Student: Which surface of the target does this binder cover?

Tutor: A patch of loops and one helix on azurin, a bacterial copper protein. All structures and binding outcomes here are computed from modelled complexes, not measured.

Student: Here is azurin: MKQITKFFILVGVVSFTSLSQAACSFDVEVGDYLKFSTPDMAVEKSCESITVNLKHSGKLPANIMGHNWVLSADADVQTLATEGMSAGLVSNYVTPGDARVLAASSVIGGGESTSVTFSTEGLTSGGAYTFFCSFPGHSYSMRGALTVSP

And the starting helical minibinder: DDLDEFVDAFFENFSGGGEDIEKLFKQLSEMAMYLEYLIKKGDLDEAEGFARMILKIVKRLRKRPLSKKQQKALRRFIRRLRRILQ

The predicted pose of the binder on its target:
């Protein structure tokens, strides 16, 4: 019943933190092909903000094989992709100030990276959301579901 | 050139199954809409670059084994493209 027994118990307490943390930051790879590395995304409202880090591992320039990451409601994807063509590369193929665009990254080419950060406040748990590339001709192949957990 | 590399990379992971080819025609339709817009706007240098991209994809697709339905779809797309480029 001496001081030595207390130190023995303290060593036993240090070891075990569970590392089940919600991901609030996502790394997405694109390249010289029409595909996101992440086919779908699950985000949690508890994150308050989500960051998507987009990396283009290809070699082709943005005016040929440019990619971005654009988020909208499912119903808006095709209209946004079509109207975004008229915005041009200078506007990242997204109409400036379009309220249907929930988040949009810059268009990047090979060897480039970009990030977009957006609030989960505008997202409804159980809502139907899609991320896609708005570069002309890409949106039909380059899309995935974004789901929101409470 | 960069366009030849684009087409090679575009088809590298392309299985050529019916679903992939139907998706490709939807992508080509979007590209054709953008080409029409560029020509109408007078952005002729960008229009030329985009037309060359479309034509290279079409050339590669014509070399693939296509169903009768897919061959009809490709012929319809080529007619559309000729009309745009007149």
């Amino acid at each position: 019943m001496k001081q030595i027994t207390k130190f023995f118990i303290l060593v036993g307490v240090v070891s075990f933190t569970s590392l089940s943390q919600a991901a609030c930051s996502f790394d997405v790879e694109v390249g010289d092909y029409l595909k996101f590395s992440t086919p779908d995304m699950a985000v949690e409202k508890s994150c308050e903000s989500i960051t998507v880090n987009l990396k283009h591992s290809g070699k082709l320039p943005a005016n040929i094989m440019g990619h971005n990451w654009v988020l909208s409601a499912d119903a808006d994807v095709q209209t946004l992709a079509t109207e975004g063509m008229s915005a041009g590369l200078v506007s990242n193929y997204v109409t400036p100030g379009d309220a249907r665009v929930l988040a949009a990254s810059s268009v990047i080419g090979g060897g480039e990276s970009t990030s977009v950060t957006f609030s989960t406040e505008g997202l409804t748990s159980g809502g139907a959301y899609t991320f896609f590339c708005s570069f002309p001709g890409h949106s039909y192949s380059m899309r995935g579901a974004l789901t929101v957990s409470p | 050139d960069d366009l030849d590399e684009f087409v090679d990379a575009f088809f590298e992971n392309f299985s050529g199954g019916g679903e992939d080819i139907e998706k490709l025609f939807k992508q080509l339709s979007e590209m054709a809409m953008y080409l029409e817009y560029l020509i109408k706007k007078g952005d002729l240098d960008e229009a030329e670059g985009f037309a060359r991209m479309i034509l290279k994809i079409v050339k590669r697709l014509r070399k693939r084994p296509l169903s009768k339905k897919q061959q009809k779809a490709l012929r319809r797309f080529i007619r559309r493209l000729r009309r745009i480029l007149q």

The binder's Tyr37 touches azurin's Ser86 and hydrogen-bonds to its backbone. Does Tyr37 to Ile do anything to binding?

Tutor: Yes, it is predicted to strengthen it, and this becomes the working design. Ile loses the hydrogen bond but touches azurin's Met85 as well as Ser86. A branched hydrocarbon probably suits that greasy methionine.

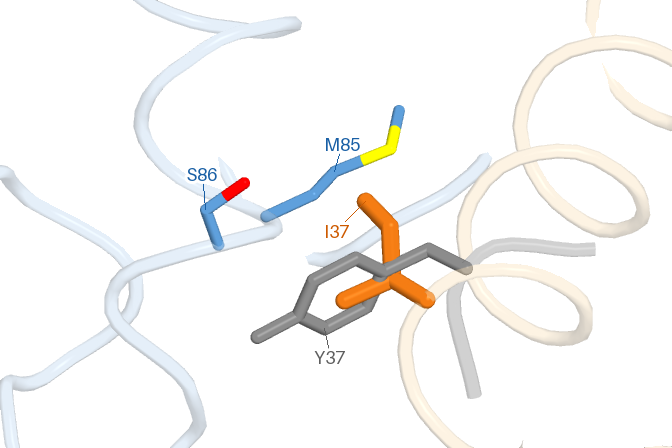
Tyr37 to Ile beside azurin's Met85 and Ser86, with the old side chain gray, the new orange and target residues blue. Here and below, any dashes link polar atoms that lie close in one sampled model; a bond that most other predictions lack is treated as absent in the text.

Student: Consider Tyr34 to Phe. The tyrosine lies against azurin's Met85, Tyr93 and Pro136, hydrogen-bonding to Tyr93. Does the swap raise, lower or preserve binding?

Tutor: It lowers predicted binding. Phe keeps those neighbours but cannot make the bond, so the hydroxyl appears useful.

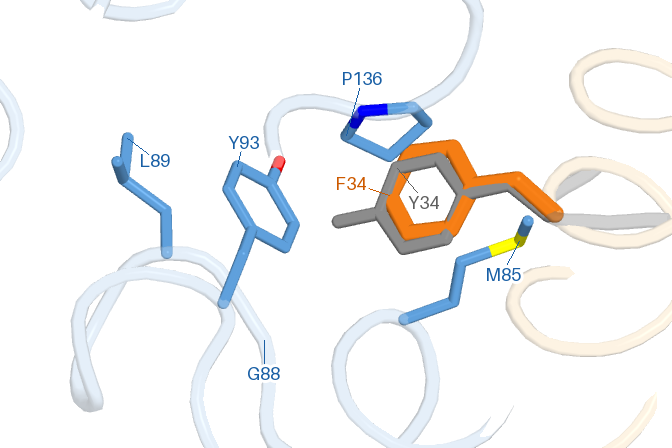
Tyr34 to Phe beside azurin's Met85, Tyr93 and Pro136.

Student: What would you expect from Lys26 to Tyr, Glu30 to Lys and Ile37 to Leu? Lys26 touches azurin's Tyr140, Glu30 hydrogen-bonds to its Gln78, Gly137 and Ser139, and Ile37 meets its Met85 and Ser86.

Tutor: Much weaker binding is predicted. No reliable placement emerges. Reversing Glu30's charge is a plausible cause, but no swap is isolated.

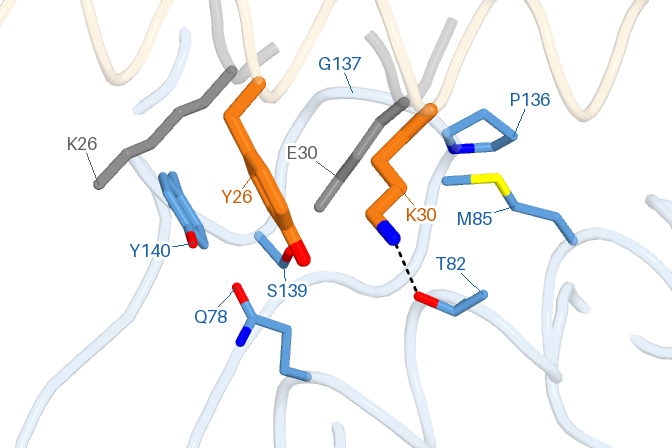
Glu30 to Lys and Lys26 to Tyr near azurin's Gln78, Ser139 and Tyr140.

Student: Met33 touches azurin's Thr82 and Met85, and Tyr34 bonds to its Tyr93. With Met33 to Arg and Tyr34 to Ser, does the binder hold on differently?

Tutor: Yes, its predicted hold is far weaker, with no dependable arrangement. Both swaps may strip nonpolar cover from azurin's Met85.

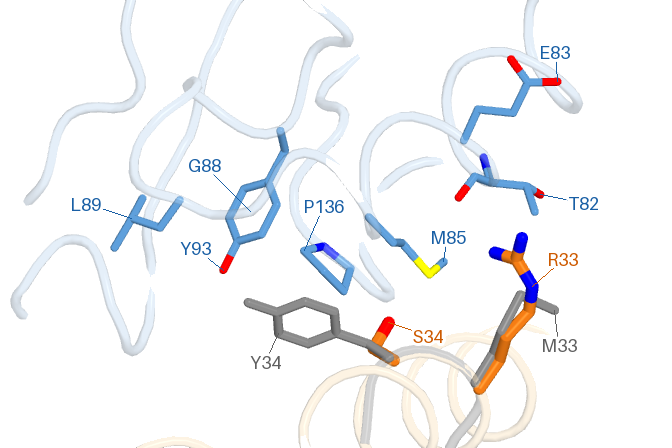
Tyr34 to Ser and Met33 to Arg, overlaid on the earlier pose, near azurin's Thr82, Met85 and Tyr93.

Student: Do Phe10 to Trp, Asn13 to Val and Glu46 to Ile affect binding? Phe10 touches azurin's Leu34, Asn13 grazes its Tyr33 and Leu34, and Glu46 grazes its Tyr93.

Tutor: Yes, they greatly weaken predicted binding. Trp keeps azurin's Leu34 and Val meets its Tyr33, but the binder shifts, losing contacts with azurin's Gly137 and Tyr140. That shift may be the cost.

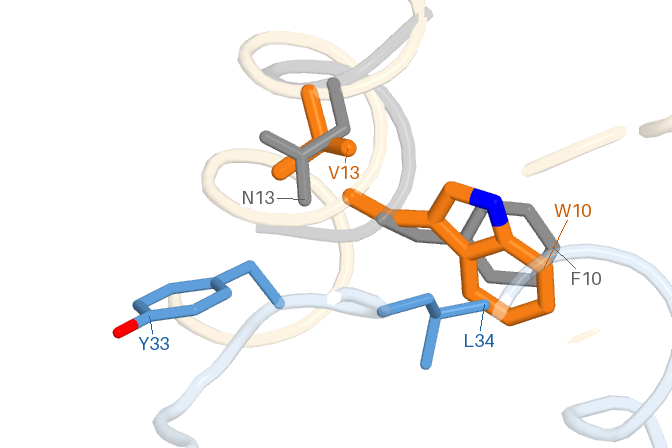
Asn13 to Val and Phe10 to Trp beside azurin's Tyr33 and Leu34.

Student: Consider Ala9 to Asp, where the alanine rests against azurin's Asp32. Does binding rise, fall or stay?

Tutor: It is predicted to fall. Asp finds no lasting contact, probably because the two negative charges repel.

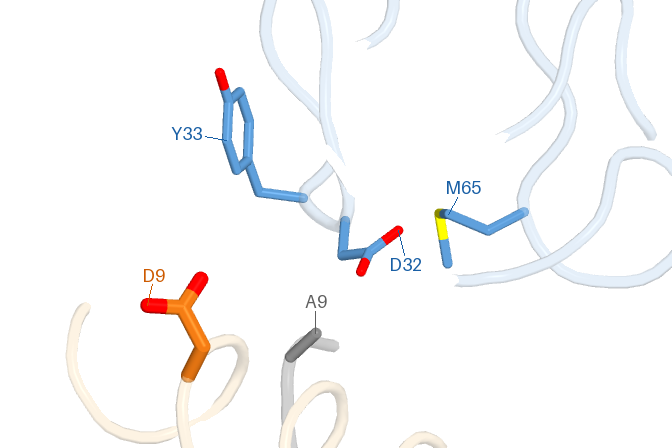
Ala9 to Asp near azurin's Asp32, Tyr33 and Met65.

Student: What should Asn13 to Phe, Lys23 to Gln and Tyr34 to Trp do? Asn13 skims azurin's Tyr33 and Leu34, Lys23 touches its Tyr140, and Tyr34 bonds to its Tyr93.

Tutor: They are expected to weaken binding greatly. The model cannot place this design reliably. Trp may be too bulky here, though the other swaps could contribute.

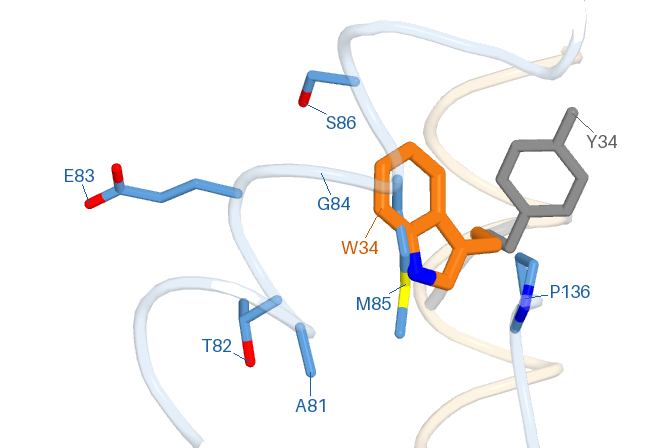
Tyr34 to Trp, overlaid on the earlier pose, near azurin's Met85 and Pro136.

Student: Glu5 brushes azurin's Leu60, and Lys26 touches its Tyr140. Do Glu5 to Asp and Lys26 to Asn change the hold?

Tutor: Not really; the prediction is about the same, so the working design stays. Both contacts persist, suggesting that lysine is not essential at 26.

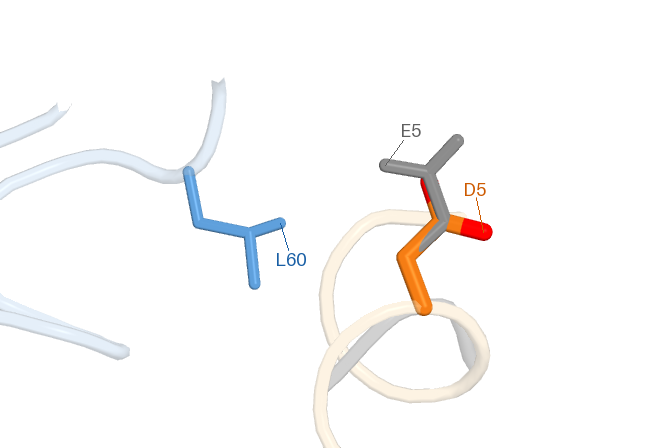
Glu5 to Asp beside azurin's Leu60.

Student: Do Phe50 to Trp, Met53 to Lys and Leu55 to Glu do anything? Phe50 touches azurin's Phe135, Met53 touches its Ile64, and Leu55 has no regular partner on azurin.

Tutor: Yes, they strengthen predicted binding, and all three join the working design. Trp spans azurin's Phe135 and Pro136, while Lys53 and Glu55 make no lasting contact. The broader ring plausibly covers this nonpolar patch better, though the credit cannot be separated.

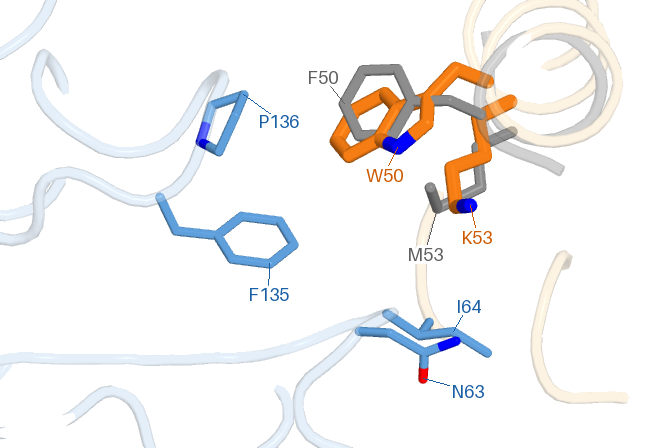
Phe50 to Trp and Met53 to Lys near azurin's Ile64, Phe135 and Pro136.

Student: Consider Glu12 to Ala with Lys26 to Asp. Glu12 grazes azurin's Tyr33, and Lys26 meets its Tyr140. Is binding raised, lowered or preserved?

Tutor: Lowered sharply, in the prediction. Ala12 has no stable contact and Asp26 still meets azurin's Tyr140, while the binder's Ala9 and Ile37 lose contacts. An acid one helical turn from Glu30 may be unfavourable, but the contacts hardly explain so large a drop.

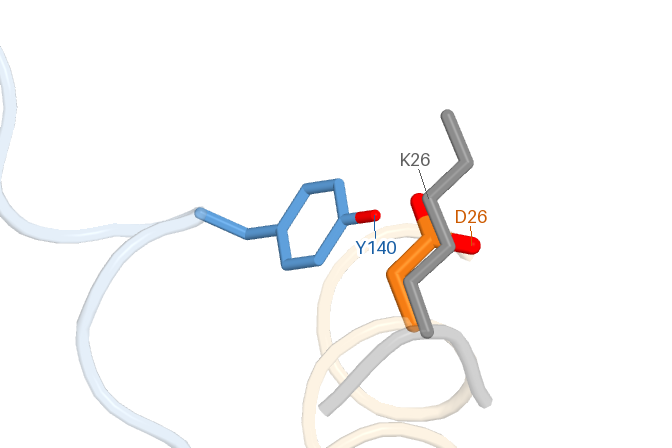
Lys26 to Asp beside azurin's Tyr140.

Student: What would you expect of Lys26 to Leu, Glu30 to Leu and Trp50 to Tyr? Lys26 touches azurin's Tyr140, Glu30 now bonds to its Gly137, His138 and Ser139, and Trp50 covers its Phe135 and Pro136.

Tutor: Far weaker binding is expected. No trustworthy complex emerges. Leucine's side chain cannot hydrogen-bond to that loop, which is one possible cause.

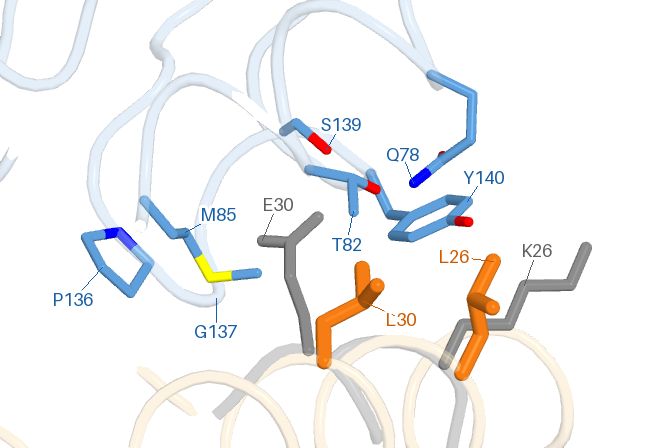
Glu30 to Leu and Lys26 to Leu, overlaid on the earlier pose, near azurin's Gly137, Ser139 and Tyr140.

Student: Asn13 currently has no lasting contact with azurin. With Asn13 to Phe alone, does the binder hold differently?

Tutor: Yes, it is predicted to hold less well. Phe reaches azurin's Tyr33, but the binder's Ala9 loses azurin's Leu34 and Met65. The ring may gain its contact at its neighbour's expense.

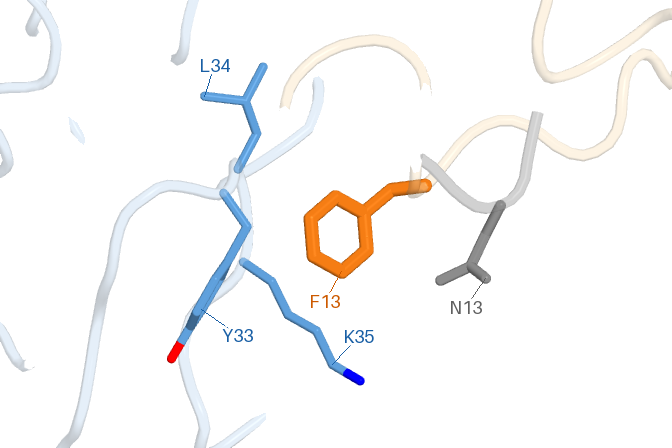
Asn13 to Phe beside azurin's Tyr33, Leu34 and Lys35.

Student: Glu30 touches azurin's Met85 and bonds to its loop from Gly137 to Ser139. Does Glu30 to Asp do anything?

Tutor: Not really, it is predicted to be neutral, and Glu stays. The shorter Asp keeps azurin's Met85 but loses the hydrogen bonds. So those bonds seem dispensable, and acidic character may matter more.

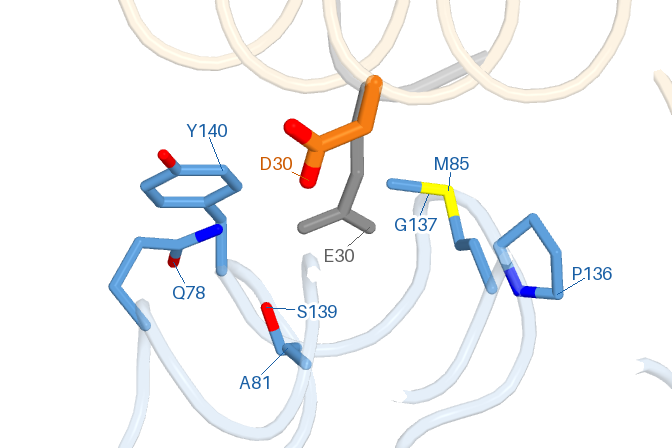
Glu30 to Asp near azurin's Met85, Gly137 and Ser139.

Student: Consider Phe6 to Trp, Lys23 to Tyr and Tyr34 to Met. Phe6 touches azurin's Ile64, Lys23 its Tyr140, and Tyr34 its Met85, Tyr93 and Pro136. Does binding rise, fall or stay?

Tutor: Predicted binding falls steeply. Trp bonds to the backbone of azurin's Ile64 and touches its Met65, but Tyr23 only grazes its Tyr140. Met34 keeps its neighbours without the bond to azurin's Tyr93, which may explain part of the loss.

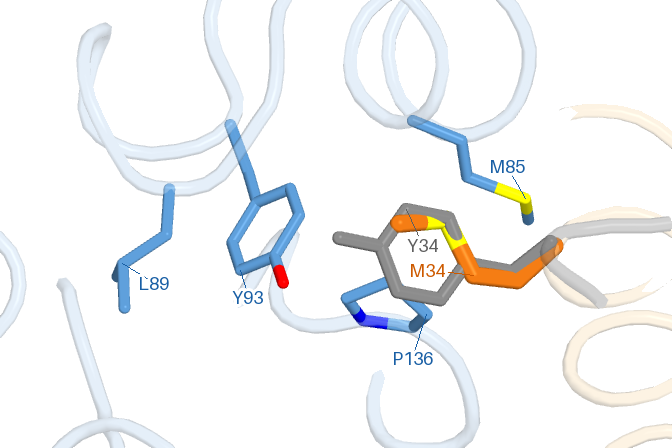
Tyr34 to Met beside azurin's Met85, Tyr93 and Pro136.

Student: From those same starting contacts, what would you expect of Phe6 to Trp with Tyr34 to Arg?

Tutor: The pair is predicted to weaken binding. Trp makes the same new contacts, and Arg bonds to the backbone of azurin's Met85 instead of to its Tyr93. Added hydrogen bonds apparently do not make up for the tyrosine, though Trp may share the blame.

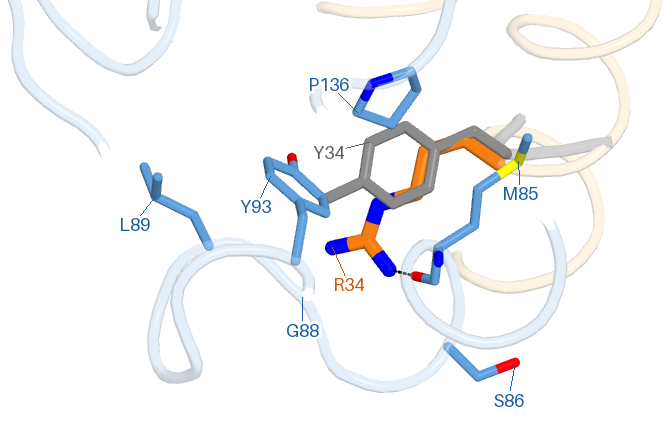
Tyr34 to Arg beside azurin's Met85, Tyr93 and Pro136.

Student: Glu5 touches azurin's Leu60 and lies near its Asp32, while Phe6 touches its Ile64. With Glu5 to Leu and Phe6 to Ser, is the hold different?

Tutor: Yes, it is predicted to hold better, and both enter the working design. Leu keeps azurin's Leu60, Ser only brushes the surface, and Lys53 now bonds to the backbone of azurin's Ile64. Replacing a repelling charge with a hydrocarbon probably helps, although neither swap is tested alone.

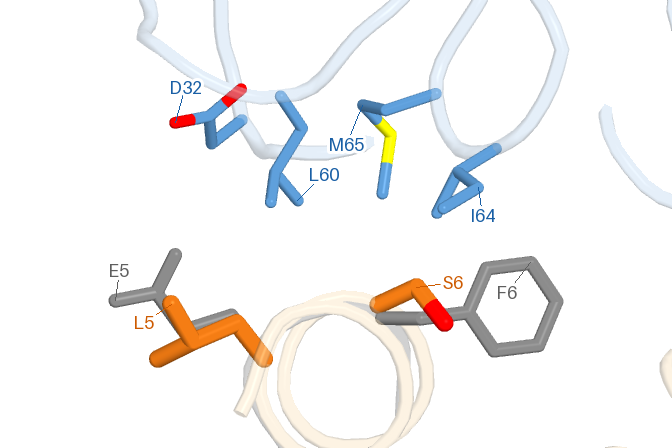
Phe6 to Ser and Glu5 to Leu near azurin's Asp32, Leu60, Ile64 and Met65.

Student: Do Ser6 to Ala, Lys26 to Arg and Glu30 to Gly affect binding? Ser6 skims azurin's Leu60, Ile64 and Met65, Lys26 meets its Tyr140, and Glu30 bonds to its Gln78, Gly137 and Ser139.

Tutor: Yes, they greatly weaken predicted binding. Ala and Arg keep similar contacts, but Gly only grazes azurin's Met85. It removes the acid and may loosen the helix, making it the likeliest cause.

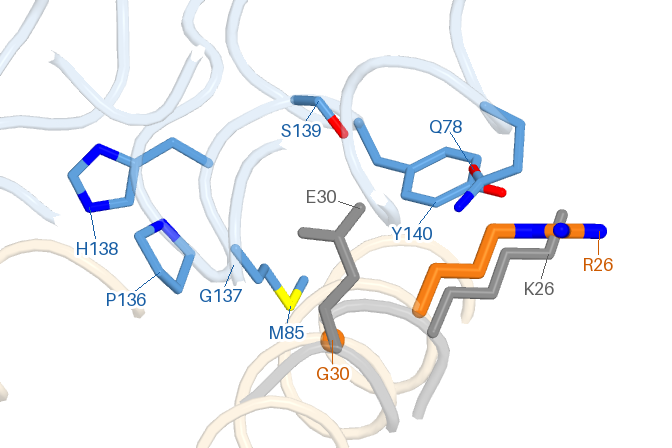
Glu30 to Gly and Lys26 to Arg near azurin's Gln78, Met85, Ser139 and Tyr140.

Student: Which design is best overall?

Tutor: The one carrying Ile37, Trp50, Lys53, Glu55, Leu5 and Ser6. It is predicted to bind far better than the start, with a confidently modelled interface: DDLDLSVDAFFENFSGGGEDIEKLFKQLSEMAMYLEILIKKGDLDEAEGWARKIEKIVKRLRKRPLSKKQQKALRRFIRRLRRILQ

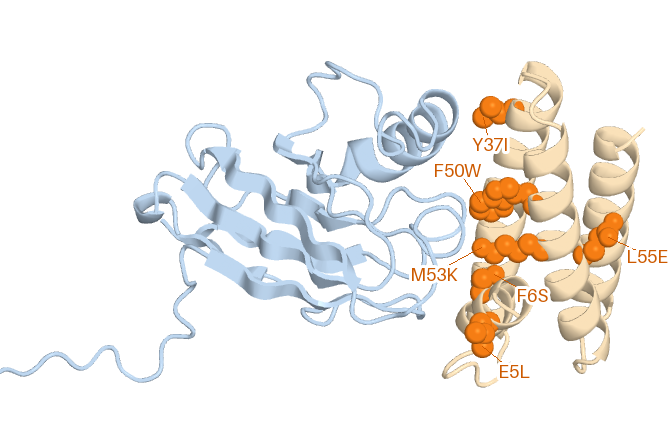
The final complex, with azurin pale blue, the binder pale orange and side chains changed from the start as orange spheres.

Student: So what does azurin want from a binder?

Tutor: On the binder's second helix, the predictions favor tyrosine at 34, bonding to azurin's Tyr93, and isoleucine at 37 against its Met85. They favor an acid at 30, either Glu or Asp, while Lys or Asn at 26 can meet azurin's Tyr140.

Less certainly, since these swaps come in groups, they favor a broad aromatic at 50 over azurin's Phe135 and Pro136, and a nonpolar residue at 5 against its Leu60, with a small neighbour at 6.

They disfavor an acid at 9 beside azurin's Asp32, a bulky ring at 13 and replacing Tyr34, along with combinations that remove the acid at 30 or put one at 26.